The starting design is an 86-residue minibinder that lays two helices against the transcription elongation factor GreA, with the second helix supplying most of the contacts.

Target sequence: MTDTQVTWLTQEAFDRLKAELDQLIANRPVIAAEINDRREEGDLRENGGYHAAREEQGQQEARIRQLQELLNNAKVGEAPKQSGVALPGSVVKVYYDDDENDTETFLIATRQEGISDGKLEVYSPNSPLGGALLDAKVGESRTYTVPSGNVVKVTLVSAEPYQG

Starting binder: QSIEQLIAQTRAAMRRAMNLMDDAMGDIRQLLAQRARVPPGSPEARRIEDLLNVQIMSYARLQRKLQRLQEQLRRYQEMLRRLRAQ

Predicted structure:
């Protein structure tokens, strides 16, 4: 069976996505009524408007399914309270291989619409990089393998709870 | 360590970075092709997108590293020229 990935979300992100889902579901009857009214008009003007309304409905239904799946597979928690350990909700700084000048700072979390200002990179705990760092303590090195077969070594420099 | 050794080490690091950038770009192209064959928003699409993000950011990081190494090489080469002119 294909691996089922758990999506970690902050409470804030979960609440925002749930509110979007609820709003889309509440709007279903409005969209359905508009489509039915256009269908019953029966002329060339109706054909263009009908097809546009159907396209909008399709996009909204796809988003509803996406949100339902995401939220059903979500694990929700507060940001970690401790520093020095890489956990979901941590902002971590790392360096790559043995090059302490080759650094990156990022949040370990699932990328979702509406998270932060876009200046902080986000890596999923289910990605090779994010997964390799889970439970690492400052000073520890971890490795992950990329599709080309290269092995990357990453060393944790700092881990702090996300304040966002 | 001599300046010549530092130059050689810097050139070796540059070659390794360029090779890793080529590998990352190959991964990106393959992952984009794989994503095109799966439904948007599916669990498989999300897994592919997680991998894509890692490799896209690796490419950008390696490009910055290469730029840093190129400047380092220029500095060492100038130091060597000044020493040989004495």
């Amino acid at each position: 069976m294909t691996d089922t990935q758990v999506t970690w979300l902050t409470q804030e992100a979960f609440d925002r996505l749930k509110a979007e889902l609820d709003q889309l579901i509440a709007n279903r009857p409005v969209i359905a009524a508009e489509i039915n009214d256009r269908r019953e008009e029966g002329d060339l003007r109706e054909n263009g408007g009908y097809h546009a309304a159907r396209e909008e409905q399709g996009q909204q239904e796809a988003r509803i399914r996406q949100l339902q799946e995401l939220l059903n597979n979500a694990k929700v928690g507060e940001a970690p309270k401790q520093s020095g350990v890489a956990l979901p909700g941590s902002v971590v700084k790392v360096y790559y291989d043995d090059d302490e000048n080759d650094t990156e700072t990022f949040l370990i979390a699932t990328r979702q619409e509406g998270i932060s200002d876009g200046k902080l990179e986000v890596y999923s705990p289910n990605s090779p990089l994010g997964g390799a760092l889970l439970d690492a303590k400052v000073g520890e090195s971890r490795t992950y393998t990329v599709p080309s077969g290269n092995v990357v070594k990453v060393t944790l420099v700092s881990a702090e709870p996300y304040q966002g | 360590q001599s300046i010549e050794q530092l130059i050689a080490q810097t050139r070796a690091a540059m070659r390794r970075a360029m090779n890793l950038m080529d590998d990352a770009m190959g991964d990106i192209r393959q992952l984009l092709a794989q994503r095109a064959r799966v439904p948007p928003g599916s669990p498989e699409a999300r897994r592919i997108e997680d991998l894509l993000n890692v490799q896209i950011m690796s490419y950008a990081r390696l490009q910055r590293k290469l730029q840093r190494l190129q400047e380092q090489l220029r500095r060492y080469q100038e130091m060597l020229r000044r020493l040989r002119a004495q």

On the binder's first helix, D23 and D27 hydrogen bond to the target's N150 and S148. Along the second, binder L51, V54, Q55 and M57 rest against a patch that includes target Y123, P128, V146 and P147. Farther on, binder R61, K65 and R68 form salt bridges with an acidic target loop carrying D99 and D102.

All structures and binding effects here are computed, not measured, and may be mistaken. Each round modifies the parent, meaning the best design so far, and is compared with it.

Problem: In round 1, what does N53M do on the binder's second helix?

Solution: It brings a predicted gain and becomes the parent. Asparagine hydrogen bonds to the backbone of target V122, whereas methionine lies against target E121 and Y123. The longer, flexible side chain seems to cover enough surface to outweigh both that bond and the loss of binder K65's salt bridge to target D102.

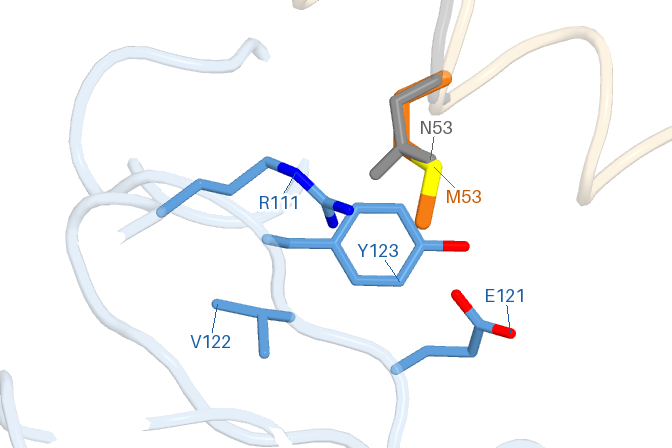
N53M beside target R111, E121, V122 and Y123, with the old side chain in gray, the new one in orange and target residues in blue. In every panel, a dashed line is a polar contact in that particular model; some don't hold up in repeat predictions, and the text doesn't count them.

Problem: Round 2 tries Q55Y in the middle of the same helix. How does it fare?

Solution: It scores far below the parent. Glutamine sits against target V146, but the tyrosine variant has no reliable pose. A large, rigid ring may be hard to accommodate here, though there are no new contacts to check that against.

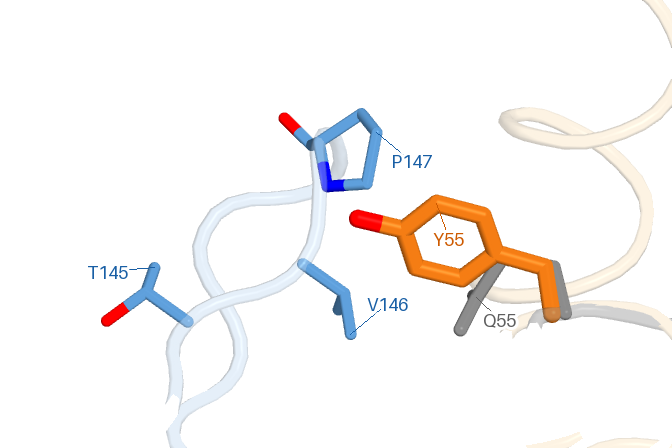
Q55Y overlaid on the parent's pose, near target T145, V146 and P147.

Problem: What happens in round 3, with D23S/Q55Y/R64T?

Solution: The result is a large predicted loss. Binder Y55 lies against target V146 and P147, and S23 hydrogen bonds to target S148 where aspartate bonded to N150. T64 gives up arginine's faint contact with target T103. Binder R16 gains a salt bridge to target D97, but binder D27 loses its hold on S148. That disruption may matter, although Q55Y already does badly alone.

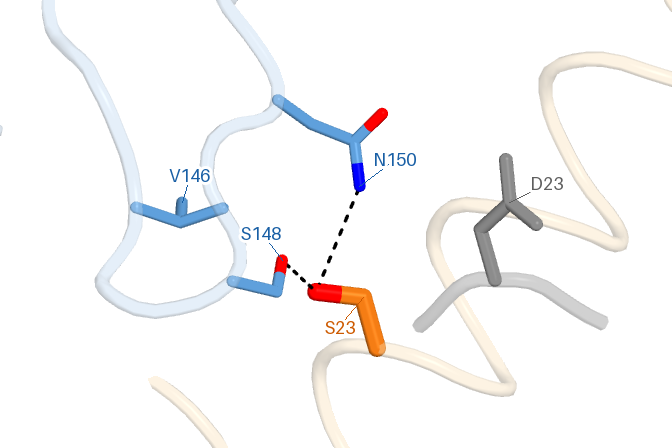
D23S with target V146, S148 and N150.

Problem: How does the second helix take R46F/V54P/M57L in round 4?

Solution: The combination is predicted to be very harmful. Binder F46 meets target Q112 in place of arginine's hydrogen bond to Q5, and L57 keeps methionine's partners, target E121 and Y123. P54 retains Y123 but loses Y144, while binder M53 loses its packing. Proline is a natural suspect because it interrupts a helix's backbone hydrogen bonds, but it is not tested alone.

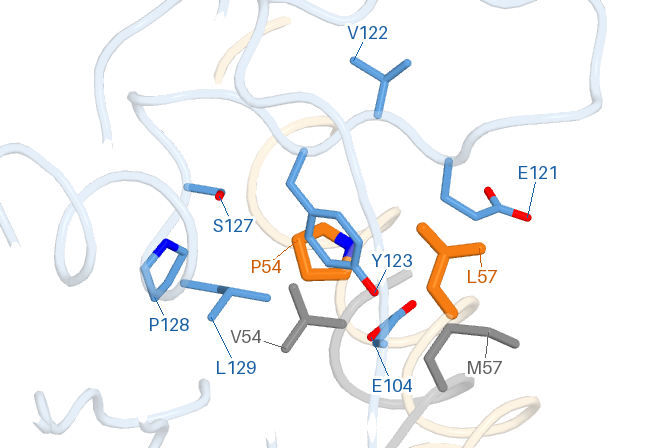
M57L and V54P among target residues including E121, Y123, P128 and L129.

Problem: What is the effect of D50S in round 5?

Solution: It scores below the parent. Binder D50 sits against target S127, while the smaller serine only grazes N126, S127 and P128. The pose shifts, and binder L51 loses target P147. The aspartate may help seat this part of the helix.

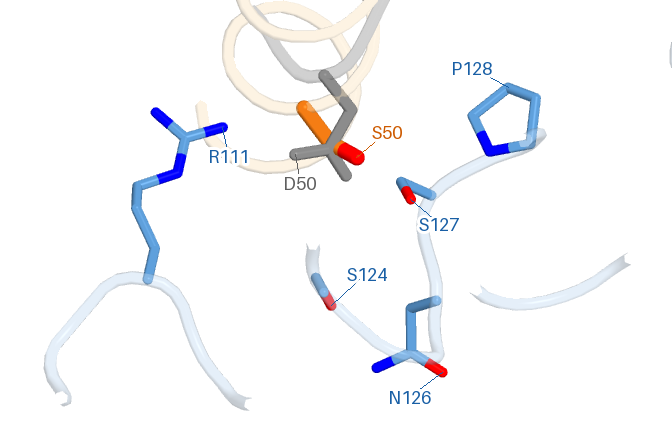
D50S near target S124, N126, S127 and P128.

Problem: Round 6 combines V54I/Q55R/K65W. Where does that land?

Solution: It lands far below the parent, without a dependable pose. Binder V54 and Q55 normally cover target Y123, Y144 and V146, and both become larger. Tryptophan also removes the charge that binder K65 pairs with target D99. Crowding and lost charge pairing are both plausible, and cannot be separated here.

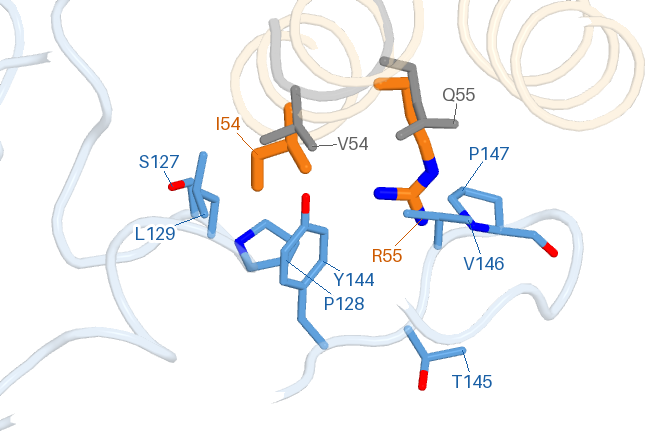
V54I and Q55R superimposed on the parent's pose, near target residues including L129, Y144 and V146.

Problem: On the first helix, what does L20T do in round 7?

Solution: It is predicted to be harmless, scoring about level with the parent, which stays. Leucine and threonine both just brush target N150, so there is probably little to win or lose in this exchange.

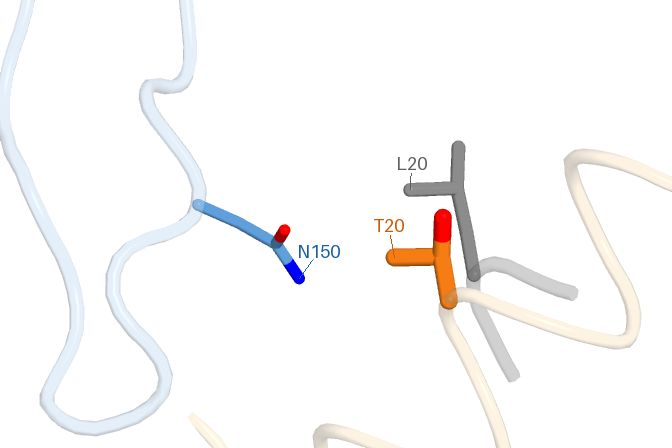
L20T next to target N150.

Problem: What comes of L20Y/D27Y/R61A in round 8?

Solution: A steep predicted loss follows, and the binder cannot be placed with confidence. Binder L20 has little contact to give up, but D27 hydrogen bonds to target S148, and R61 lies against target Y96 while pairing with D102. Tyrosine cannot mimic a compact carboxylate, and alanine has neither arginine's reach nor its charge. Either change could contribute, as could the added bulk at 20.

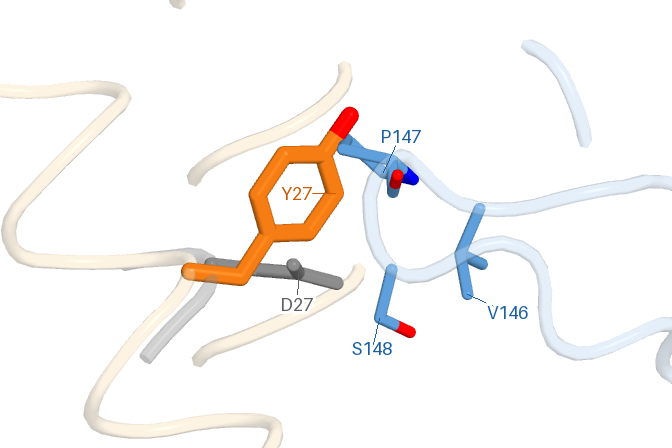
D27Y laid onto the parent's pose, with target V146, P147 and S148.

Problem: Round 9 introduces D50G. How does it compare?

Solution: It falls far below the parent. Aspartate's packing against target S127 dwindles to a light touch. As with serine, a smaller, uncharged residue seems to support this contact poorly, and glycine's flexibility may also loosen the helix.

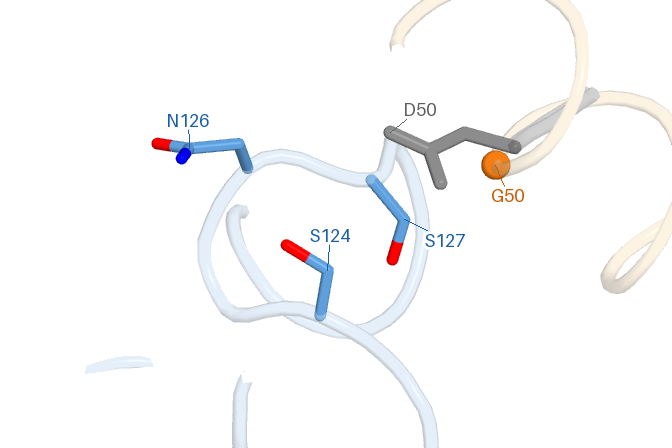
D50G beside target S124, N126 and S127.

Problem: What does D27Q/S58L/R61M yield in round 10?

Solution: It yields a large predicted loss and no trustworthy pose. Glutamine lengthens and neutralizes the binder side chain that bonds to target S148. Methionine cannot reproduce binder R61's salt bridge to target D102, and leucine adds bulk where binder S58 only skims target Y144. Their individual costs are unknown.

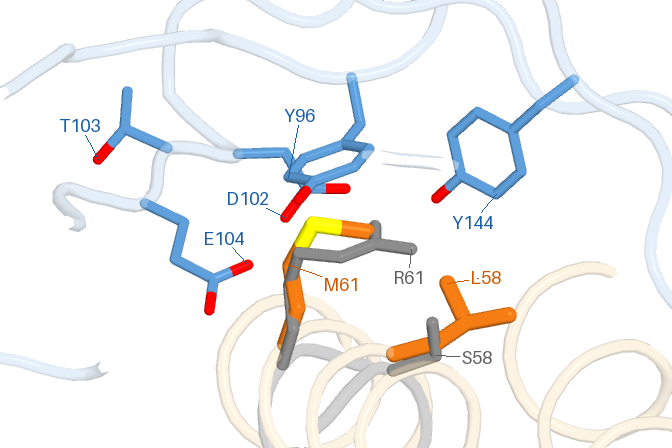
R61M and S58L overlaid on the parent's pose, near target Y96, D102, T103, E104 and Y144.

Problem: In round 11, how does R46K/R61V/K65R perform?

Solution: It scores far below the parent, again with no settled pose. Binder positions 46 and 65, which meet target Q5 and D99, stay positively charged. Valine at 61 drops the charge and length used to reach target D102 and Y96. That makes R61V the likeliest cause, though every replacement of R61 comes with other substitutions.

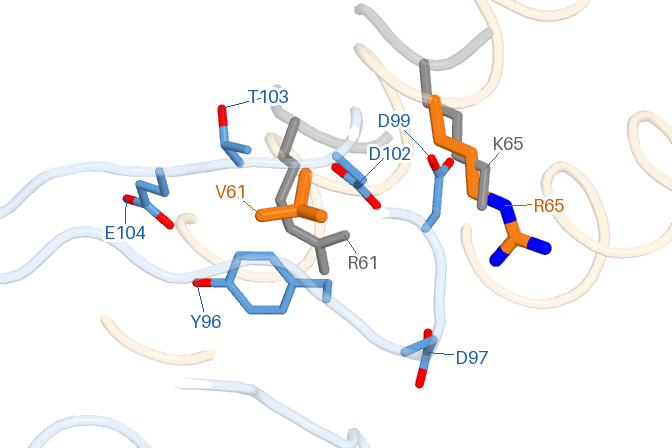
R61V and K65R placed on the parent's pose, near target residues including Y96, D99 and D102.

Problem: What does round 12's L31I do on the first helix?

Solution: The prediction is essentially unchanged, and the parent is kept. Both side chains make only glancing contact with target P147. Binder V54 picks up target L129, without a clear benefit.

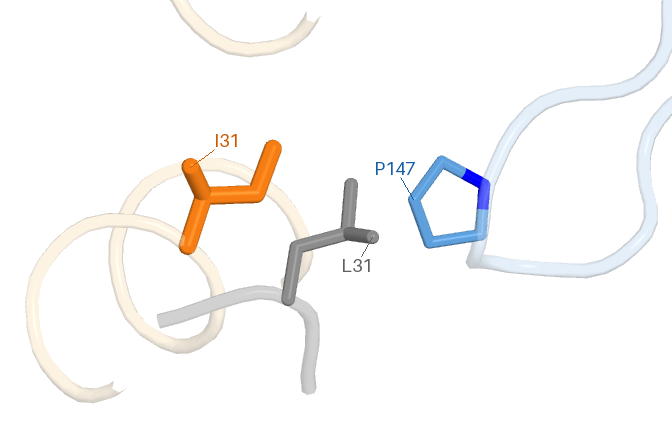
L31I beside target P147.

Problem: How does L51V, on the second helix, fare in round 13?

Solution: It is predicted to be helpful and joins N53M in the new parent. Valine keeps leucine's partners, target P128 and P147. Meanwhile, binder V54 reaches target L129, and binder M53 trades target E121 for R111. The shorter side chain may let the helix settle better against the prolines. The L129 contact alone is an unlikely explanation, since it also appears in round 12.

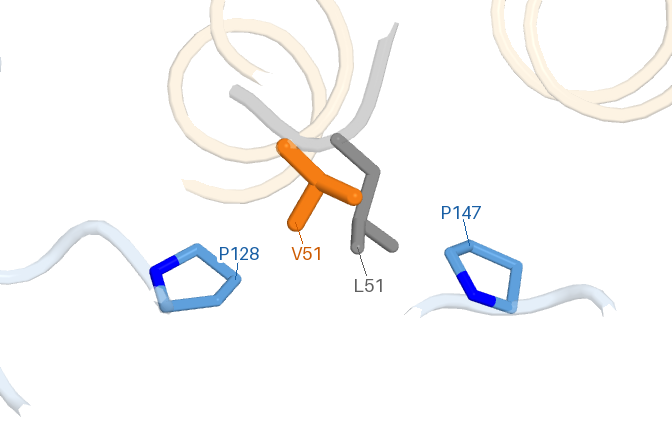
L51V with target P128 and P147.

Problem: What follows from D27L in round 14?

Solution: The predicted loss is large. Leucine still touches target P147 but cannot make aspartate's hydrogen bonds to the side chain and backbone of S148. The pose shifts, pulling binder D50 off target S127 and binder V51 off both prolines. New contacts from binder R16 and L20 do not compensate. This single substitution suggests that D27 helps hold both helices in position, consistent with the poor results for combinations containing D27Y or D27Q.

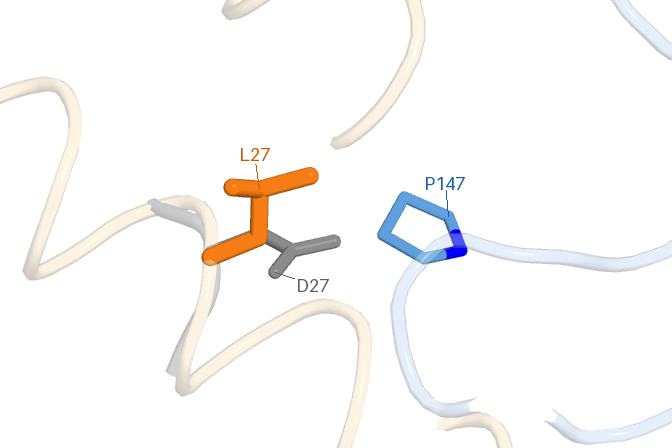
D27L near target P147, with the old binder laid onto the new pose.

Problem: Round 15 tests R46E/M53H/E71R on the second helix. What is the result?

Solution: It scores above the parent, and all three substitutions carry forward. Binder H53 keeps methionine's packing on target R111 and Y123, and adds packing and a hydrogen bond with E121. Binder position 46 loses a marginal contact with target E69, position 71 has no lasting contact before or after, and V54 lets go of target L129. Histidine's polar ring offers the clearest explanation, but the two charge reversals may share the credit.

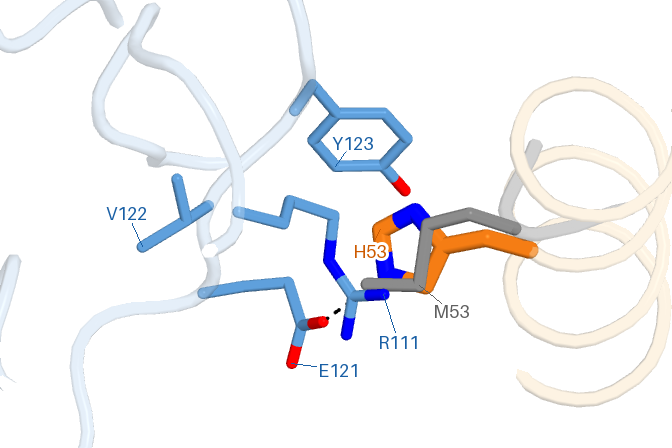
M53H among target R111, E121, V122 and Y123.

Problem: What does K65H do in round 16?

Solution: It is predicted to be very harmful. Binder K65 forms a salt bridge with target D99, which the shorter, mostly neutral histidine hardly reaches. Binder R68 also loses its bridge to D99 and its contact with target N101, suggesting that the lysine helps keep this stretch of helix against the loop.

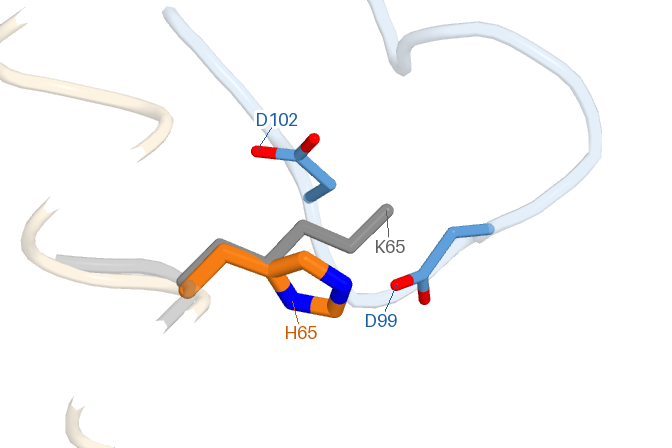
K65H near target D99 and D102.

The best design overall is the one from round 15, carrying R46E/L51V/N53H/E71R relative to the start. It scores far above the starting design, and its interface is predicted with confidence.

Final binder: QSIEQLIAQTRAAMRRAMNLMDDAMGDIRQLLAQRARVPPGSPEAERIEDVLHVQIMSYARLQRKLQRLQRQLRRYQEMLRRLRAQ

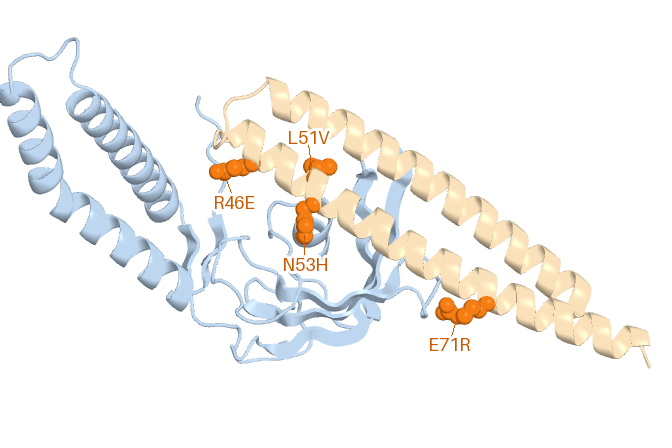
The final complex, with the target in pale blue, the binder in pale orange and side chains that differ from the start as orange spheres.

For this face of GreA, the predictions favor a compact packed center with polar anchors on either side. On one side, binder D27 supplies a short hydrogen bond acceptor for target S148, with D23 bonding to N150 nearby. On the other, long, positive side chains at binder 61, 65 and 68 meet target D102 and D99. The direct evidence is strongest for D27 and K65.

In the center, the predictions favor aspartate at binder 50 against target S127, a small hydrophobic valine at 51 against P128 and P147, and a side chain at 53 that packs on Y123, with histidine also bonding to E121. Binder V54, Q55 and M57 complete the cover over target Y123, Y144 and V146, while peripheral positions 20 and 31 tolerate the modest changes tried. The predictions argue against a hydrophobic residue at 27, shrinking 50, tyrosine at 55 and removing the charge at 65. Less certainly, they also disfavor proline at 54 and neutral residues at 61.